The starting design is a nanobody modelled against an AcrR family transcriptional regulator from Nocardioidaceae. All the structures and binding changes described here come from computation, with nothing measured.

Target: MTQGDWLLDGRRREAAVRRIHRAAGELFLERGIERTTADAIARRAGCSRATFYRLVGSRAALIDALLTDGAAAVVARVEEATAGTTGAERATEAIVTAAAAIRDDPVAATWLRERGSIDDLLGGPDGVTALARTLTGASRPDSRDGEWIVRSVLSLVAMPGADPATERALVAAYVVPPLGLESAEVPRLRSGP

Starting nanobody: QVKLQESGGGLVQPGESLTLSCAVSVRLVRLLMMGWYRQAPGKQREMVASIGKNGGANYLDSVKGRFTVSRDNTKNTVKLQMNSLKPEDTAIYYCNAYDVSNGKFNVYWGQGTQVTVSS

Here is the predicted structure of the unmutated complex.
């Protein structure tokens, strides 16, 4: 096998990238993100340092890629869980599903634990709070709705409820009502206003 | 860094259709999510539609069934098909996108395109 076998380079590249991502995830869980070096990841993945840099660019770029993939998976789960829902029901499903999805992603959980402050995580009005508003349908401008949603999700990630039904009940009764959304499934097909 | 440019706005009659397009300066696969927002005169900006990296879409209740968001990773564009337009849809429409860069979540906005539905 030579470096010139370009017909297979796409599949080999993808497989190598997956190995690197898995190795990084394992090491992040073992040592934390800050203490995990590019060399350690390459060694765990079974590739050279040169191959590591060629495929992922840098440790920082790898972290960005892993966070992007993790966030996309959370978004996908939320979108699936909220399909066919509106208003308060949509927000409830979005929040409980996001919390569960983040808990299921060890890289995301580790990254969150290593944040220096909540402000760093929130990223201001255009950061994760805007994403939270989009996914829940909380569209009131000039409000702290996005921050409230993010803080609520983080609370559930850090301190899960006794079971999913309990979490859903807490979110529906206490987290979502301040957002001012309509109750789900009330028909809006009446004639006139 | 990420640049978004909307096009396709204009003046239409009620019941007509328009397609908005958003050209993106980076490959769409590098973006977490994209969407369309609108702001009518005297009103606050509101989300109209969003589409995730994996194609899942969400809509404002009042446009559901009339509007469709889609993405074309080959052309680096996101589109909003707007059917059965109403005077209430009159607004400036903005494209946005989310990414992760330098360990932070970011959102980017286009400059907007005007849609006017005659009353």
């Amino acid at each position: 096998m030579t470096q010139g076998d370009w017909l297979l380079d796409g599949r080999r590249r993808e497989a190598a990238v997956r190995r690197i991502h898995r190795a990084a995830g394992e090491l992040f869980l073992e040592r934390g993100i800050e203490r995990t070096t590019a060399d350690a990841i390459a060694r765990r993945a079974g590739c050279s340092r040169a191959t590591f840099y060629r495929l992922v660019g840098s440790r920082a770029a790898l972290i960005d890629a892993l966070l992007t993939d993790g966030a996309a998976a959370v978004v996908a789960r939320v979108e699936e869980a909220t399909a066919g829902t509106t208003g308060a029901e949509r927000a409830t499903e979005a929040i409980v599903t996001a919390a569960a999805a983040i808990r299921d992603d060890p890289v995301a959980a580790t990254w969150l634990r290593e944040r220096g402050s909540i402000d760093d995580l929130l990223g201001g009005p255009d950061g994760v709070t805007a994403l939270a508003r989009t996914l829940t349908g909380a569209s009131r401008p000039d409000s702290r709705d996005g921050e409230w949603i993010v803080r609520s999700v983080l609370s559930l990630v850090a301190m899960p409820g006794a079971d999913p039904a309990t979490e859903r009940a807490l979110v529906a009764a206490y987290v979502v009502p301040p957002l001012g959304l309509e109750s789900a499934e009330v028909p809006r097909l009446r004639s006139g206003p | 860094q990420v640049k978004l440019q909307e096009s396709g706005g204009g003046l239409v009659q009620p019941g007509e259709s328009l397609t908005l397009s958003c050209a993106v300066s980076v490959r769409l696969v590098r973006l977490l999510m994209m969407g369309w927002y609108r702001q009518a005169p005297g009103k606050q900006r509101e989300m109209v539609a969003s589409i995730g990296k994996n194609g899942g879409a969400n809509y404002l209740d009042s446009v559901k069934g009339r509007f469709t968001v889609s993405r074309d990773n080959t052309k680096n564009t996101v589109k909003l098909q707007m059917n059965s337009l109403k005077p209430e849809d009159t607004a400036i429409y903005y494209c946005n996108a989310y990414d992760v860069s330098n360990g932070k979540f970011n959102v980017y906005w286009g400059q907007g395109t005007q849609v006017t539905v005659s009353s």

Residues are numbered sequentially along each chain, not by an antibody scheme. The nanobody lies across two helical stretches of the target. Its CDR1 residues Leu32 and Met33 rest on the target's Ala71 and Ala72, and on Leu131, Thr134 and Leu135, respectively. CDR2 reaches the target's Asp69 and Arg90, CDR3 spans from Asp64 to Thr134, and framework Tyr37 also hydrogen-bonds to Thr134. Each candidate is compared with the parent, the best design so far, and every replacement is in the nanobody.

The first candidate is L32A + A57E + S101A. Leu32 packs on the target's Ala71 and Ala72, Ala57 in CDR2 has no steady contact, and Ser101 in CDR3 grazes Asp64. The predicted effect is negative. Ala32 touches Thr68 and Ala72, and the pose shifts, costing Met33 and Tyr37 their hold on Thr134. Trimming the leucine may loosen the fit, though the other replacements could contribute.

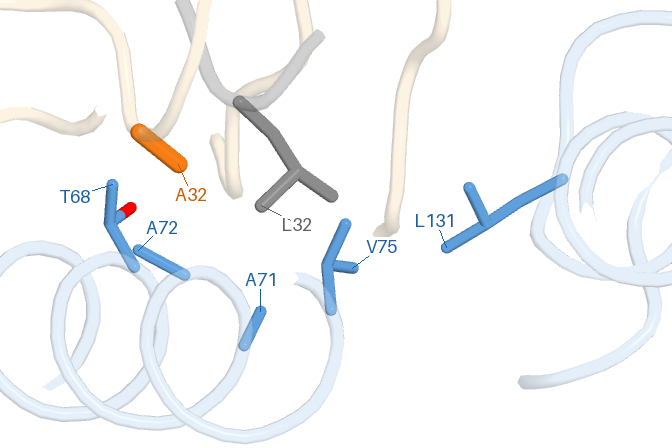
L32A near target Ala71 and Ala72, with the old side chain gray, the new one orange and target residues blue. Dashes in these pictures mark polar contacts in a single prediction; the discussion ignores those that don't recur across predictions.

L32I + N102L + K104E changes the same leucine and two CDR3 residues: Asn102, whose backbone hydrogen-bonds to the target's Asp64, and Lys104, which brushes Asp120. The predicted effect is strongly negative, and no reliable pose emerges. A glutamate near Asp120 could be repelled, but its role cannot be separated out.

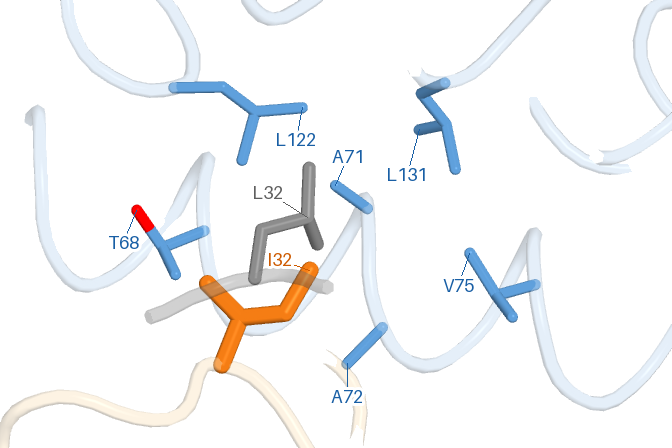
L32I with target Thr68, Ala71, Ala72 and Leu131.

In L32S + N102D + G103I, Leu32 changes along with both residues whose backbones bond to the target's Asp64. Here too the predicted effect is strongly negative, with no trustworthy pose. Lost hydrophobic packing, an acid near Asp64 and a branched side chain in a tight turn are all possible causes.

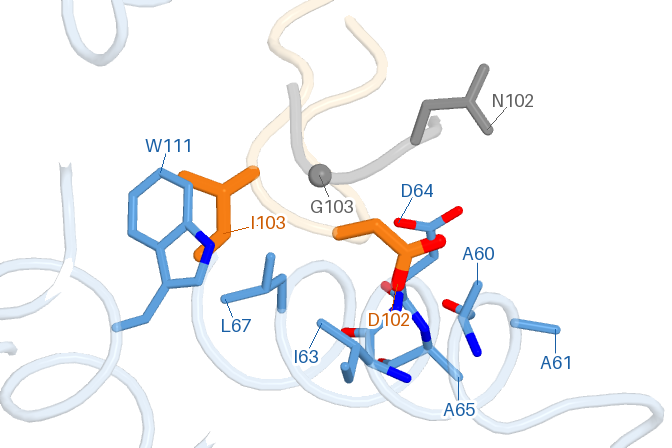
G103I and N102D, overlaid on the parent's pose, near target Asp64, Leu67 and Trp111.

G103D alters only the glycine of that pair bonded to Asp64. By itself it has a large negative predicted effect, and the complex can no longer be placed with confidence. A likely explanation is that it brings a carboxylate up against the target's own.

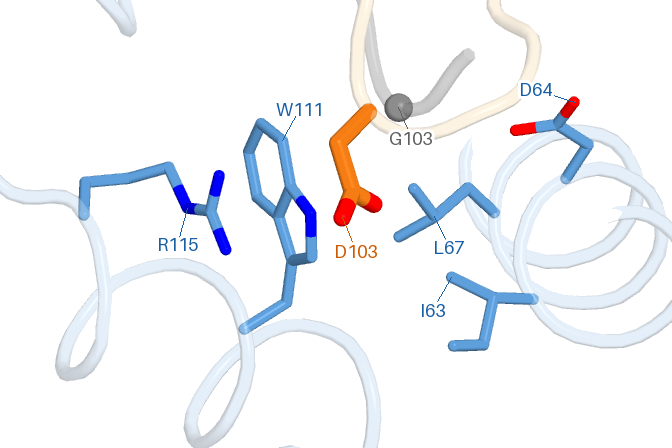
G103D, overlaid on the parent's pose, near target Asp64, Trp111 and Arg115.

Y98F removes a hydroxyl from CDR3. Tyr98 packs on the target's Ala130 and Leu131 and hydrogen-bonds to Thr134 and the Ala130 backbone. The predicted effect is positive, making this the new parent. Phe98 keeps the packing without those bonds, Leu32 gains contact with Leu131, and Lys53 loses its salt bridge to Asp69. This largely nonpolar patch seems to suit a plain ring, perhaps because the hydroxyl's bonds barely repay the cost of shedding water.

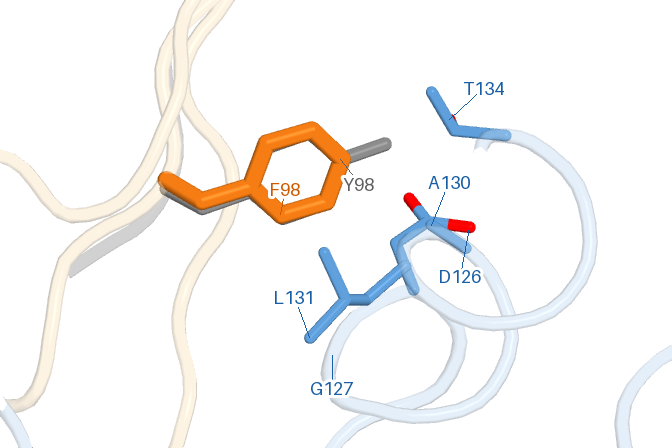
Y98F beside target Ala130, Leu131 and Thr134.

K53R replaces a CDR2 lysine that now just rests on the target's Ala72. The predicted effect is neutral, so the parent stays. Arg53 restores the salt bridge to Asp69, while Leu32 trades Leu131 for Thr68. An exposed ion pair may add little when water competes for both charges.

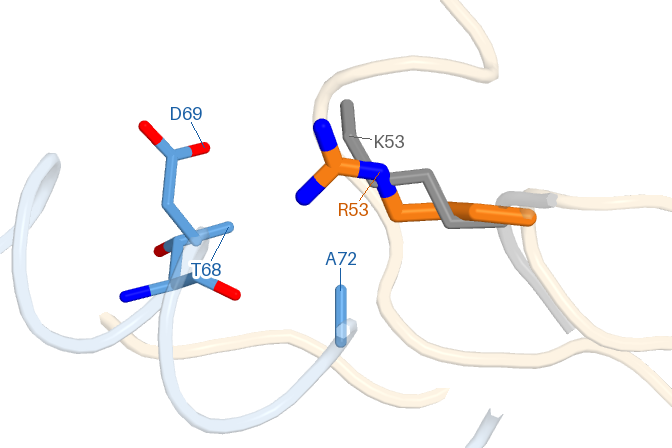
K53R with target Thr68, Asp69 and Ala72.

Next door, N54T changes a residue that skims the target's Ala72 and Ala76. Predicted binding is essentially unchanged. Thr54 only grazes Ala76, suggesting that this position bears little load.

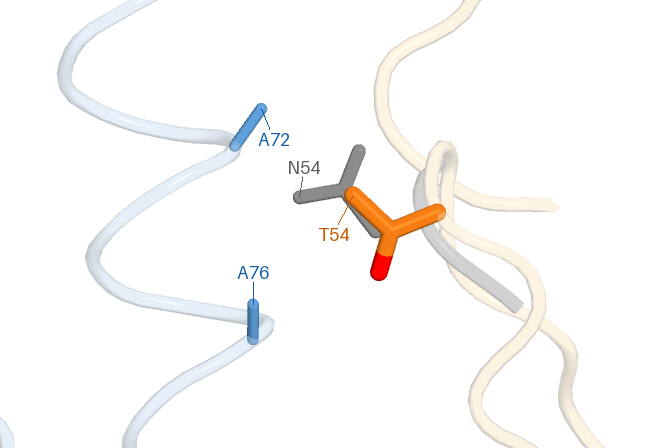
N54T near target Ala72 and Ala76.

S101N revisits the serine at the fringe of the target's Asp64. Again the predicted effect is neutral. Asparagine makes the same glancing contact, and the parent is kept.

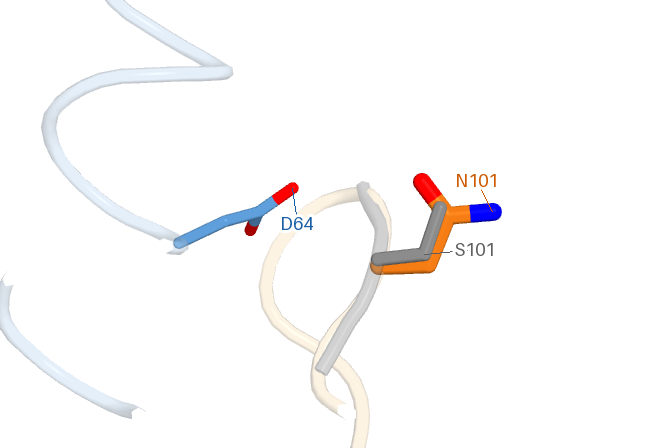
S101N near target Asp64.

K53R + G56P + K104R combines three replacements. In the parent, Lys53 rests on the target's Ala72, Gly56 lightly touches Glu79, and Lys104 forms a salt bridge with Asp120. Their predicted effect is positive, and all three carry forward. Arg53 pairs with Asp69, Pro56 packs on Glu79 and Glu80, and the Gly55 backbone bonds to Glu79, while Arg104 only brushes the Asp120 region. Since K53R alone was neutral, a proline that stiffens CDR2 against the helix is an appealing explanation, though it is not tested separately.

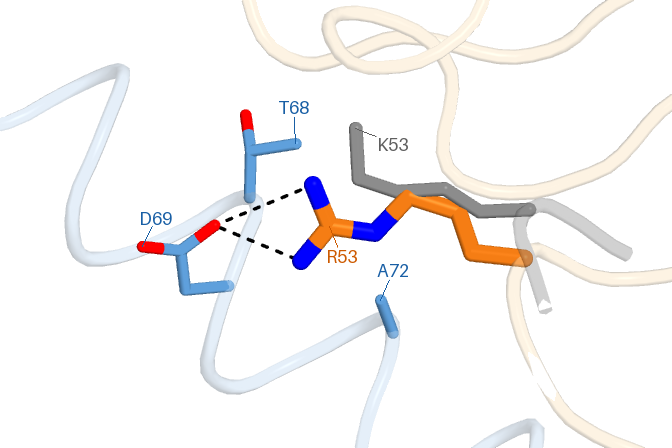
K53R shown against target Thr68, Asp69 and Ala72.

R30Q + L32R + R104Q changes Arg30 in CDR1, which grazes the target's Thr68, Leu32 on Ala71 and Ala72, and the loosely engaged Arg104. The predicted effect is sharply negative. The nanobody adopts a different pose, with Arg32 against Thr68 and salt-bridged to Asp69. That ion pair may be a poor substitute for a leucine seated on the alanines, although the two glutamines could also matter.

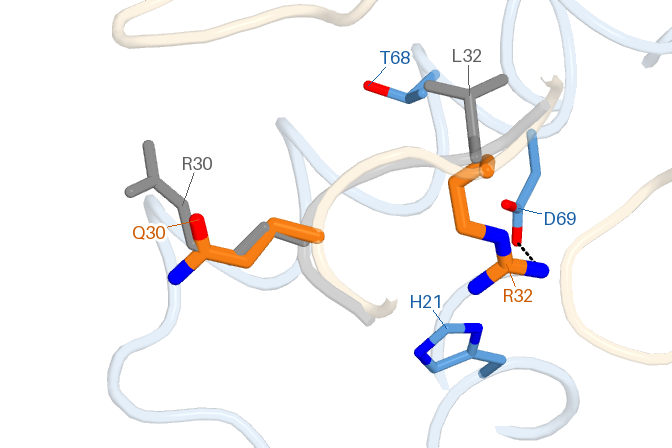
L32R and R30Q, with the parent overlaid on the candidate's pose, near target His21, Thr68 and Asp69.

A57T alters a CDR2 residue with no steady target contact. The predicted effect is negative. Thr57 makes no contact either, yet Gly55 loses its bond to the target's Glu79 and Met33 comes off Leu131. The cause appears indirect, possibly a change in loop shape.

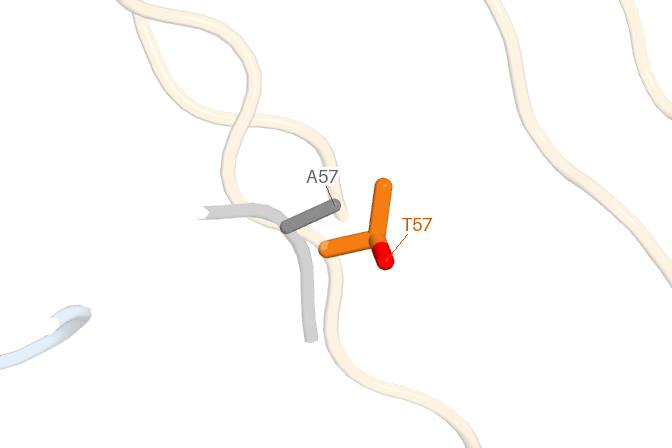
A57T, with no target residue close enough to draw.

N102R replaces the asparagine whose backbone bonds to the target's Asp64. The predicted effect is neutral, leaving the parent in place. Arginine keeps that bond and adds no salt bridge, so the backbone seems to do the work here.

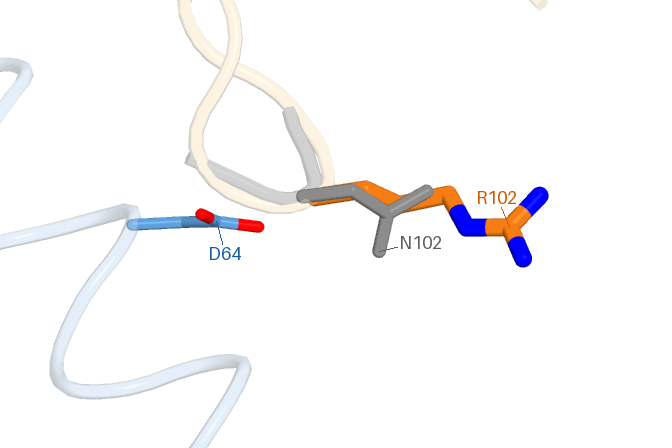
N102R beside target Asp64.

R53K + G55H + Y59R reworks CDR2, where Arg53 pairs with the target's Asp69, and the backbones of Gly55 and Tyr59 bond to Glu79 and Arg90, respectively. Together they have a negative predicted effect. Lys53 loses the salt bridge, His55 takes over Pro56's packing on Glu79 and Glu80, and Arg59 sits close to the target's Arg90. Both the disturbed loop and charge repulsion could be responsible.

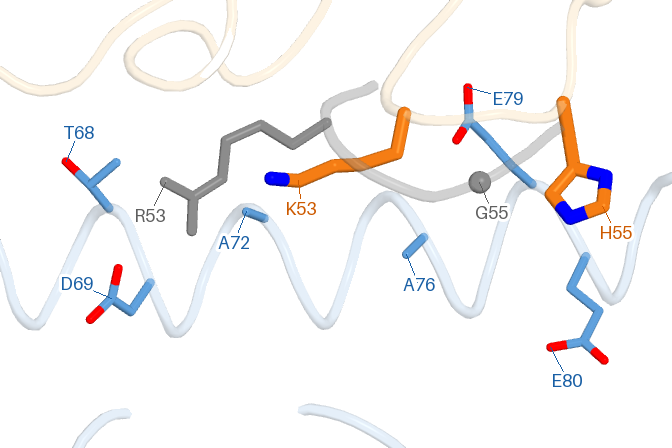
R53K and G55H with target Asp69, Ala72, Glu79 and Glu80.

M33L + G52A + V100F touches every CDR. Met33 packs on the target's Leu131, Thr134 and Leu135, the Gly52 backbone bonds to Glu79, and Val100 lies on Asp64 and Leu67. The predicted effect is positive, and this candidate becomes the parent. Leu33 bridges from Val75 and Glu79 to Leu131 and Thr134, and Ala52 rests on Ala76 and Glu79. Phe100 packs on Leu67 and Trp111, with a backbone bond to Thr68. Ser50 and Asn58 now bond to Glu79 in place of Gly55. Fuller nonpolar packing and these new polar partners probably help, but no replacement can take sole credit.

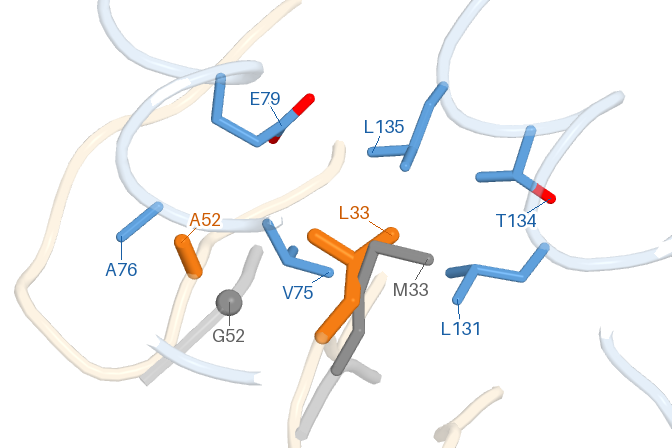
M33L and G52A among target Val75, Ala76, Glu79, Leu131 and Thr134.

F98L + G103R + F105Y changes CDR3. Phe98 covers the target's Ala130, Leu131 and Thr134, Gly103 bonds to Asp64, and Phe105 lies on Asp126, Gly127, Val128 and Leu131, with a backbone bond to Gly127. For this set the predicted effect is negative. The pose shifts: Leu98 touches Gly127 and Leu131, and Tyr105 moves to Leu121 and Val128, losing the backbone bond. Arg103 retains the Asp64 bond and packs on Ile63, Leu67 and Trp111, but approaches the target's Arg59. Poorer aromatic packing, repulsion or both may explain the decline.

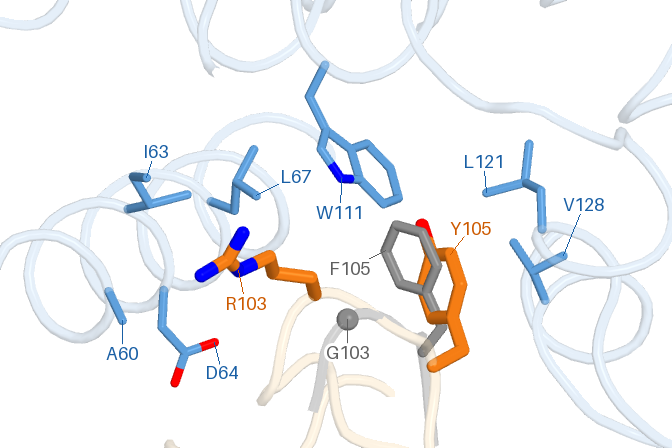
F105Y and G103R with target Asp64, Trp111, Leu121 and Val128.

S101R + N102G + G103S rewrites the CDR3 tip, where Ser101 skims the target's Asp64 and the next two residues bond to it. The predicted effect is neutral, and the parent stands. Both backbone bonds survive and Arg101 stays peripheral, so position 103 evidently need not be glycine.

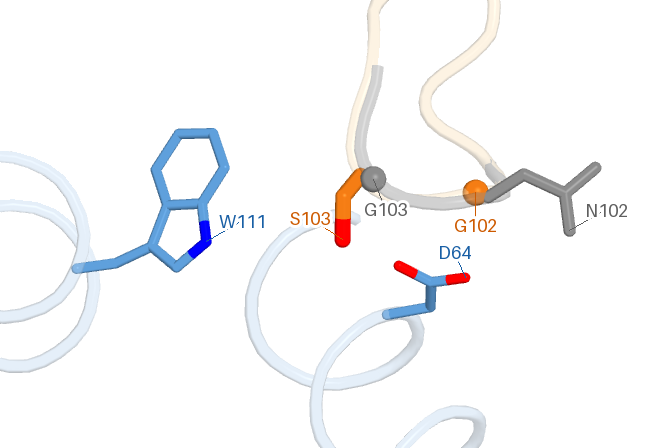
G103S and N102G near target Asp64 and Trp111.

The best design overall carries M33L + G52A + K53R + G56P + Y98F + V100F + K104R. Its interface is modelled with confidence, and its predicted binding is far better than that of the start.

Final nanobody: QVKLQESGGGLVQPGESLTLSCAVSVRLVRLLLMGWYRQAPGKQREMVASIARNGPANYLDSVKGRFTVSRDNTKNTVKLQMNSLKPEDTAIYYCNAFDFSNGRFNVYWGQGTQVTVSS

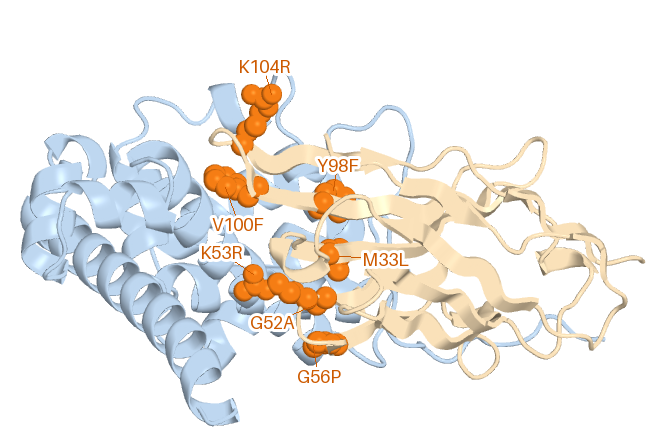
The final complex, with the target pale blue, the nanobody pale orange and side chains that differ from the start as orange spheres.

Against this target, the predictions favor nonpolar side chains on the helical faces. The best design has Leu32 on the target's Ala71 and Ala72, Leu33 between Val75 and Leu131, Phe98 on Ala130 and Leu131, Phe100 on Leu67 and Trp111, and Phe105 over Gly127 and Val128. The Phe98 preference is shown in isolation, while the others rest on combined replacements. Around the target's Glu79, the favored CDR2 has compact Ala52 and Pro56 for packing and polar Ser50 and Asn58 for hydrogen bonds. Tyr37 bonds to the target's Thr134, and the backbone at 102 and 103 holds Asp64. Positions 54, 101 and 102 allow some variety, and an added salt bridge alone brings no clear predicted gain. The predictions argue against aspartate at 103 and threonine at 57 and, less directly, against replacing Leu32 or placing arginines beside the target's Arg59 and Arg90.